The target is an AlpA family transcriptional regulator from Vibrio, or possibly one domain of it. Its site centres on a helical stretch bearing acidic, polar and hydrophobic side chains, flanked by loops. The binder is a nanobody, numbered sequentially rather than by an antibody scheme. Every structure and outcome here is computed, and none is measured.

Target sequence: MFTKHQISEILSISEGTIAKLPNFPEKIDSPYLSNLVLYKKDDVFTWLCNVINTREGCKHYQGEIEKERVIRLSELTGILNVSKSHIYAQIEKSNLPRPIKLGKRASGWLLSEINDTLLQSGLDEIA

Starting nanobody: QVQLVESGGGLVQAGGSLRLSCAASGFTSRIYGAYWYRQAPGKEREWVAAIVYSSGRTEYADSVKGRFTISRDNAKNTVYLQMNSLKPEDTAVYYCYVLSKKQYWGQGTQVTVSA

Predicted complex (target, then binder):
Amino acid sequence: MFTKHQISEILSISEGTIAKLPNFPEKIDSPYLSNLVLYKKDDVFTWLCNVINTREGCKHYQGEIEKERVIRLSELTGILNVSKSHIYAQIEKSNLPRPIKLGKRASGWLLSEINDTLLQSGLDEIA
Amino acid sequence: QVQLVESGGGLVQAGGSLRLSCAASGFTSRIYGAYWYRQAPGKEREWVAAIVYSSGRTEYADSVKGRFTISRDNAKNTVYLQMNSLKPEDTAVYYCYVLSKKQYWGQGTQVTVSA
Repeated sequence: MFTKHQISEILSISEGTIAKLPNFPEKIDSPYLSNLVLYKKDDVFTWLCNVINTREGCKHYQGEIEKERVIRLSELTGILNVSKSHIYAQIEKSNLPRPIKLGKRASGWLLSEINDTLLQSGLDEIA
Repeated sequence: QVQLVESGGGLVQAGGSLRLSCAASGFTSRIYGAYWYRQAPGKEREWVAAIVYSSGRTEYADSVKGRFTISRDNAKNTVYLQMNSLKPEDTAVYYCYVLSKKQYWGQGTQVTVSA
């Protein structure tokens, strides 16, 4: 089971954004905690994997879904110590994959994709 | 070794039906879900349907809702796509995809719908 907070951390979005995500799985009411909103992990992972696989220009995803998180553009600029313009140039050169689109204003990269890029550049992986 | 083998594709007239199968073997980890994707020549791969293994919950692309049904037989470790009321625009290579600890793609099976 995932809480809204756990989903917001995995996807790097606000809790309020979760309800706006296209085709996001339905919540489950807790039988013991009436104000606690839960989601089945299998539902969330199945949804996320489909979002990854339907990305335009998609490479086949072959990662460990339980270890993934989404890195948004602002975090990525800090990790790579580069400008936003540099990141977009790397996408055009096919050095970075296109971001996955979680929703209308929510996109980013998978942790595994960023770690692959860091390793190819001789840099340490991030968590 | 994990293997996914699709079968059941072929040539069919518009309005007809086909049933695709995806036989899964060699899995040692929990399966979260299974999917059907399709790719027509010169087009991007598109999602068709998904099934969540724990709940049996299904989802479909708008273009196939009401015509296609994804299902599974847990005993046979097989995922199915029942395709009814087929249209020429359903012509594509259909791929099975399984989400476990890792992800696996089948080799694809051709579906051709003639007018």

Each mutant is built on and compared with the template, the best design so far. Substituted residues belong to the nanobody, and the residues they contact belong to the target.

## Mutant 1

Q: What happens in CDR2 with glycine in place of Ser54, tyrosine in place of Arg57 and glutamine in place of Glu59?

A: Predicted affinity is lower. Gly54 hydrogen-bonds to the target's Asp42 through its backbone but loses serine's packing. Tyr57 only grazes Asn23, while Gln59 packs there and bonds to Asn50. These mixed changes single out no cause.

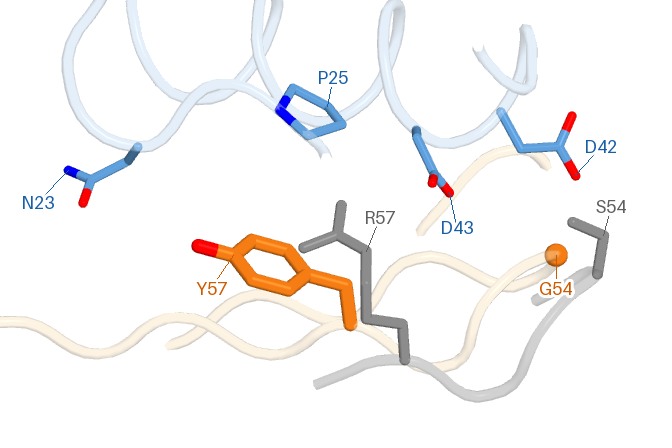
Glycine in place of Ser54 and tyrosine in place of Arg57, with target Asn23, Pro25, Asp42 and Asp43 (old side chains gray, new orange, target blue). Only one of the repeated predictions is pictured each time, with dashes for its possible hydrogen bonds; some don't hold up in repeat predictions, and the text doesn't count them.

## Mutant 2

Q: What about serine in place of Tyr35 (CDR1), with leucine in place of Val52 and tryptophan in place of Ser54 (CDR2)?

A: This is a far poorer predicted binder, with no reliable placement on the target. The original residues cover Asp42, Asp43, Thr46 and Asn50, so shrinking one while enlarging two may spoil the fit.

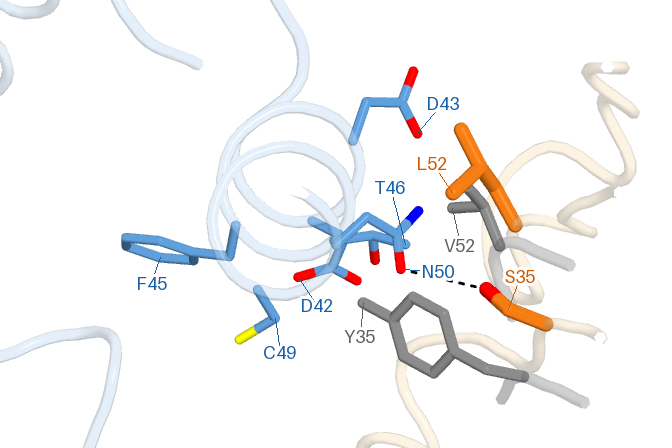
Leucine in place of Val52 and serine in place of Tyr35, with target Asp42, Asp43, Thr46 and Asn50.

## Mutant 3

Q: Suppose we put lysine in place of Arg30 (CDR1), lysine in place of Ser55 (CDR2) and tryptophan in place of Tyr97 (CDR3)?

A: The mutant scores far below the template, and its pose is uncertain. Arg30's salt bridge to Asp42 and Tyr97's hydrogen bond to Asn53 are both at stake, while Ser55 has little contact to lose.

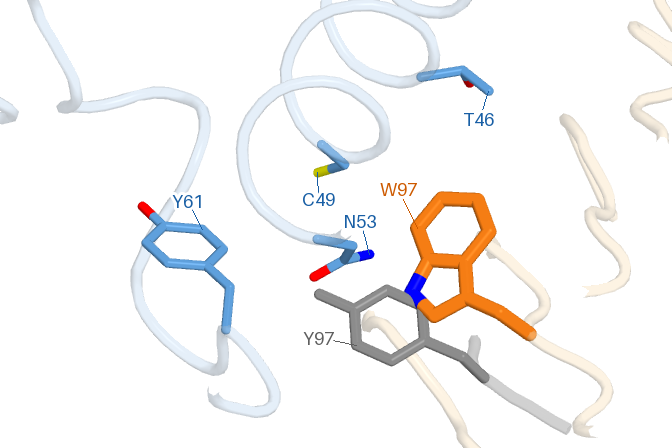
Tryptophan in place of Tyr97, with target Cys49, Asn53 and Tyr61.

## Mutant 4

Q: What does lysine in place of Tyr32, in CDR1, do?

A: It is predicted to strengthen binding greatly and enters the template. Lysine keeps tyrosine's packing against Asp42, Phe45, Ile65 and Glu66, and turns the hydrogen bond with Glu66 into a salt bridge. A positive charge probably suits this acidic patch, although Ser54 loses its hold on Asp42.

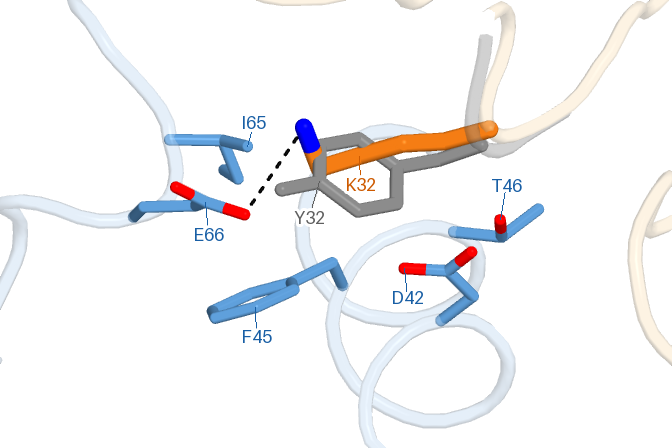
Lysine in place of Tyr32, with target Asp42, Phe45, Ile65 and Glu66.

## Mutant 5

Q: How does asparagine in place of Lys32 fare, with glycine in place of Arg57?

A: The pair is predicted to bind far worse, and no dependable pose emerges. Short, neutral asparagine cannot form the salt bridge to Glu66, and glycine has no side chain to lay on Pro25. Either could matter.

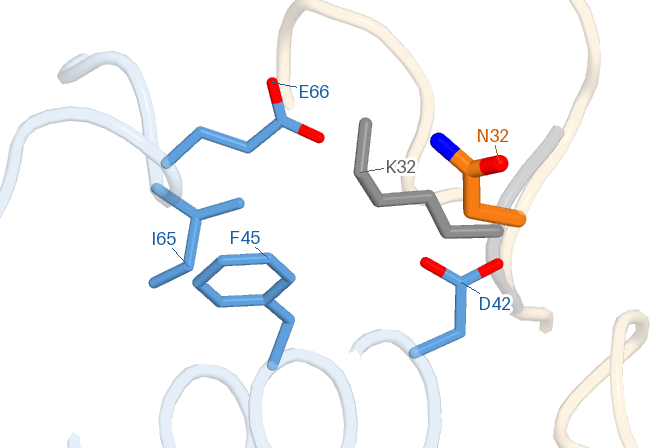
Asparagine in place of Lys32, overlaid on the earlier pose, with target Asp42, Phe45, Ile65 and Glu66.

## Mutant 6

Q: And proline in place of Arg30?

A: Predicted affinity is about unchanged, and the template keeps arginine. Proline makes no lasting contact, but Lys32 takes over the salt bridge to Asp42, which may offset the loss.

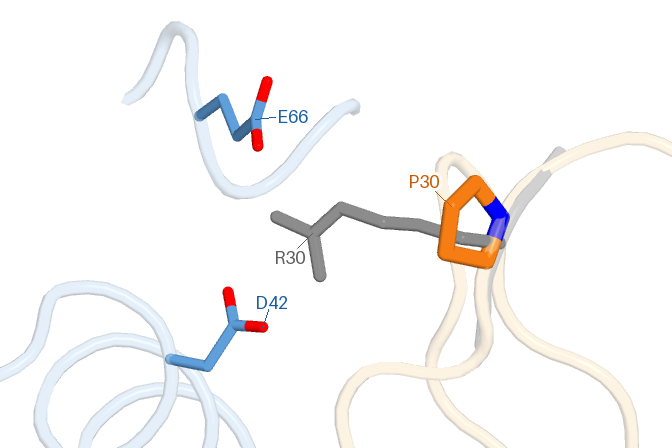
Proline in place of Arg30, with target Asp42 and Glu66.

## Mutant 7

Q: What follows from alanine in place of Gly33 (CDR1), alanine in place of Ser54 and tryptophan in place of Tyr97?

A: Predicted affinity is much lower. The alanines touch little. Trp97 packs on Thr46 and Cys49 but lacks tyrosine's bond to Asn53. Lys32 loses its packing on Phe45, Ile65 and Glu66, and the nanobody's Glu44 nears the target's like-charged Glu56, suggesting an unfavorable shift.

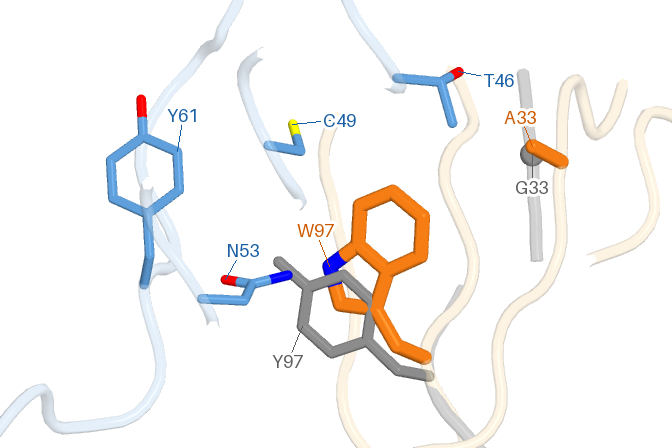
Tryptophan in place of Tyr97 and alanine in place of Gly33, with target Thr46, Cys49 and Asn53.

## Mutant 8

Q: What of tyrosine in place of Ser55, with arginine in place of Lys101 (CDR3)?

A: Together they are predicted to weaken binding sharply. Tyr55 trades a hydrogen bond to Asp43 for packing on Lys40, while Lys32 slips off Ile65 and Val52 off Asp42. Arg101's new salt bridge to Glu64 apparently cannot compensate.

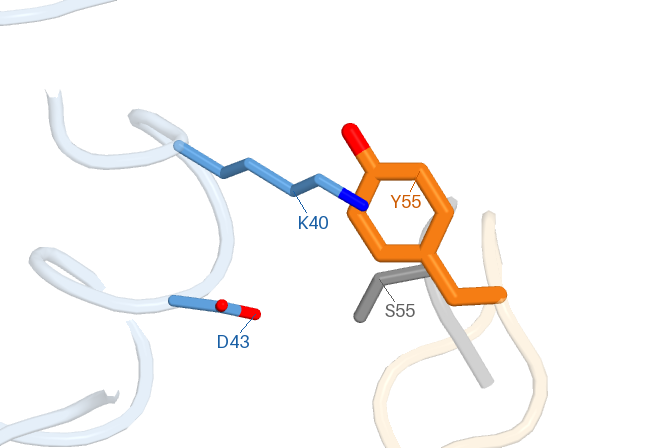
Tyrosine in place of Ser55, with target Lys40 and Asp43.

## Mutant 9

Q: What happens in CDR2 with serine in place of Val52 and tryptophan in place of Tyr53?

A: This mutant is predicted to bind better and becomes the template. Where valine only packs, Ser52 hydrogen-bonds to both the side chain and backbone of Asp43, and Ser54 regains Asp42. Trp53 merely brushes Asp42. A hydroxyl plausibly suits this acidic surface, but neither substitution is tested alone.

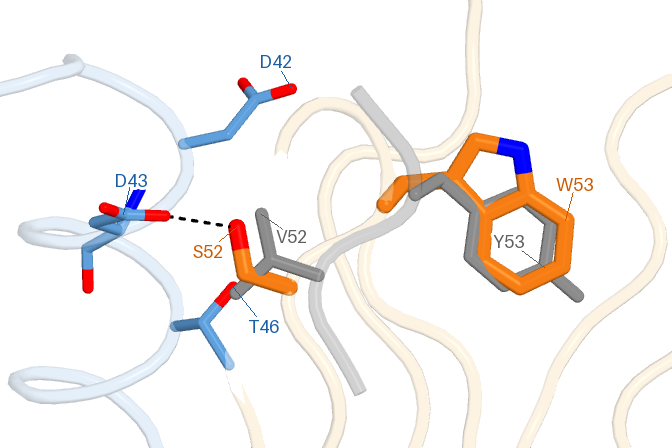
Serine in place of Val52 and tryptophan in place of Tyr53, with target Asp42, Asp43 and Thr46.

## Mutant 10

Q: Suppose we put arginine in place of Gly33 and glycine in place of Ser52?

A: The result scores far below the template and has no trustworthy pose. Glycine removes the hydroxyl facing Asp43, and arginine may not fit where Gly33 just skims Thr46.

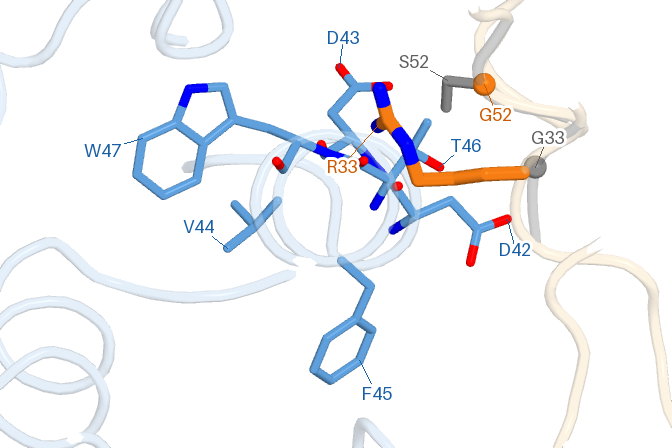
Glycine in place of Ser52 and arginine in place of Gly33, overlaid on the earlier pose, with target Asp42, Asp43 and Thr46.

## Mutant 11

Q: What does phenylalanine in place of Leu99, in CDR3, do?

A: It makes a far poorer predicted binder, which cannot be placed reliably. Leucine nestles against Phe45, Cys49 and Ile65. A rigid ring is probably too large or the wrong shape for this hydrophobic patch.

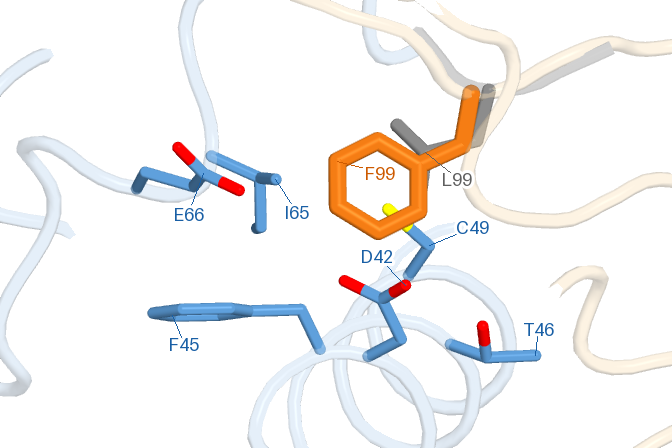
Phenylalanine in place of Leu99, with target Phe45, Cys49 and Ile65.

## Mutant 12

Q: How about lysine in place of Arg57 and methionine in place of Tyr97?

A: The pair is predicted to bind worse. Lys57 gains a salt bridge to Glu26 but gives up arginine's bond to the Asn23 backbone and its packing on Pro25 and Asp43. Met97 loses the Asn53 bond and hardly reaches Cys49. Both losses may contribute.

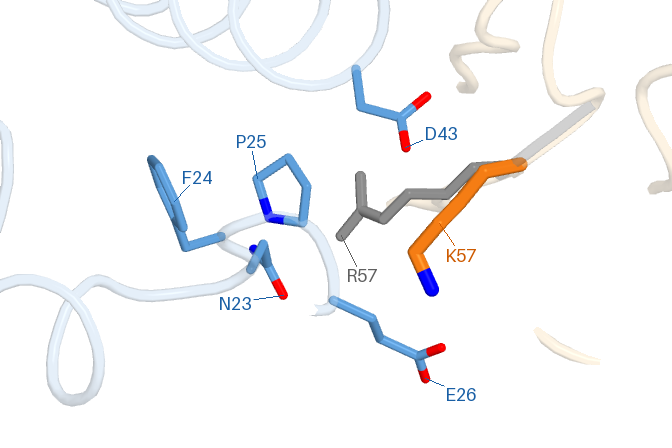
Lysine in place of Arg57, with target Asn23, Pro25, Glu26 and Asp43.

## Mutant 13

Q: What comes of asparagine in place of both Ser54 and Ser55, with histidine in place of Arg57?

A: Predicted affinity is far lower. Asn55 still bonds to Asp43, but Asn54 loses the bond to Asp42, His57 scarcely meets Asn23, and Ser52 loses its side-chain bond to Asp43. The loop seems to sit less closely.

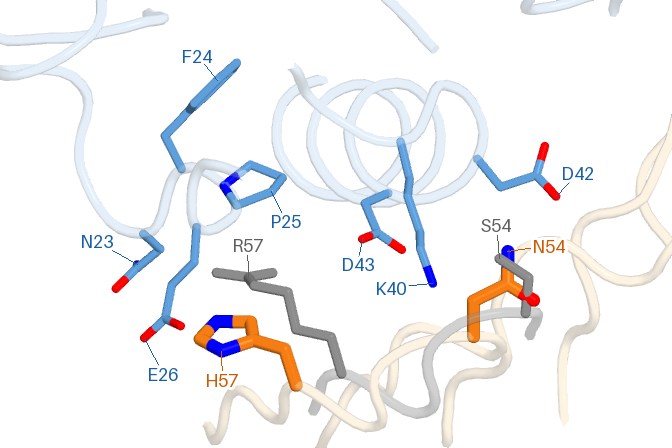
Histidine in place of Arg57 and asparagine in place of Ser54, with target Asn23, Pro25, Asp42 and Asp43.

## Mutant 14

Q: What about tyrosine in place of Lys32, leucine in place of Ser52 and tyrosine in place of Trp53?

A: This combination is predicted to weaken binding greatly. Tyr32 keeps the packing, with a hydrogen bond replacing the Glu66 salt bridge, and Tyr53 touches little. Leu52 packs on Asp43 and Thr46 without serine's hydrogen bonds, and neighbouring CDR2 contacts loosen, making leucine a plausible suspect.

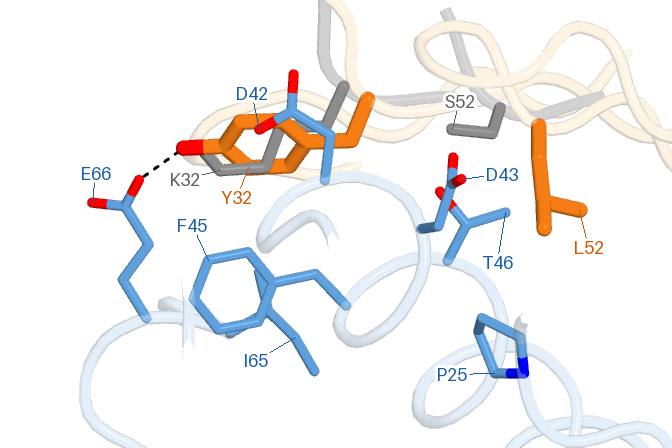
Tyrosine in place of Lys32 and leucine in place of Ser52, with target Asp43, Thr46, Ile65 and Glu66.

## Mutant 15

Q: What about tyrosine in place of Lys32, serine in place of Gly56 (CDR2) and tyrosine in place of Arg57?

A: The mutant scores above the template and replaces it. Tyr32 again hydrogen-bonds to Glu66. Ser56 adds packing on Lys40 and a bond to Asp43, contacts that Ser55 gives up. Tyr57 keeps arginine's contacts and extends to the target's Thr46 and Trp47. That broader packing may help, though Tyr57 makes little contact in mutant 1, so its neighbours seem to matter.

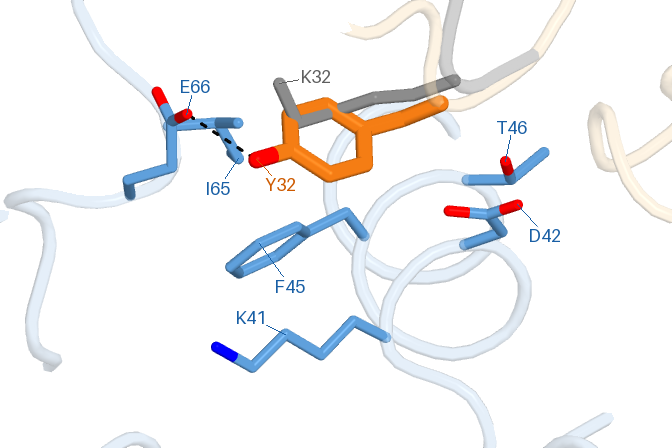
Tyrosine in place of Lys32, with target Asp42, Phe45, Ile65 and Glu66.

## The resulting design

Mutant 15 is the best overall and is predicted to bind far better than the start. It carries Ser52, Trp53, Ser56 and Tyr57, with position 32 back to tyrosine.

Final nanobody: QVQLVESGGGLVQAGGSLRLSCAASGFTSRIYGAYWYRQAPGKEREWVAAISWSSSYTEYADSVKGRFTISRDNAKNTVYLQMNSLKPEDTAVYYCYVLSKKQYWGQGTQVTVSA

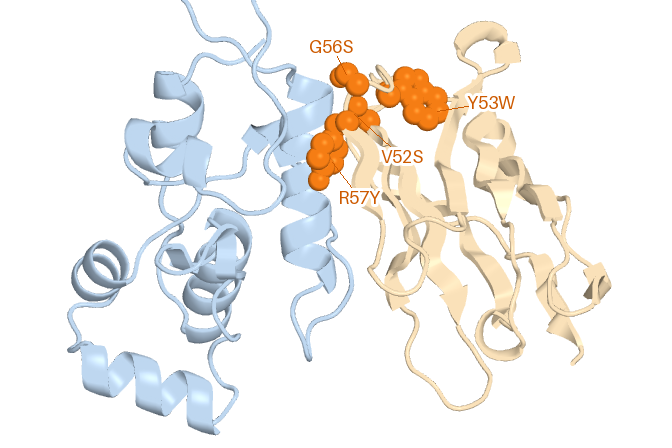
The whole final complex, with the target pale blue, the nanobody pale orange and side chains differing from the start as orange spheres.

## What the target wants

The predictions favor small hydroxyl side chains at nanobody positions 52, 54 and 56, around the target's Asp43, with tyrosine at 57 spanning Pro25 and Thr46 in that setting. Position 32 suits lysine or tyrosine, each long enough to pack on Phe45 and Ile65 and bond to Glu66. Leu99 fills the adjoining hydrophobic patch, while Tyr35 and Tyr97 combine packing with hydrogen bonds along the helix. The nanobody's Tyr37, Trp47, Gln103 and Trp105 extend the interface, but are never varied. Arg30 appears dispensable when Lys32 is present.

The clearest thing to avoid is phenylalanine at 99. The predictions also disfavor leucine at 52, larger residues at 33, 54 or 55, and replacing Tyr97, though those changes are only tried alongside others.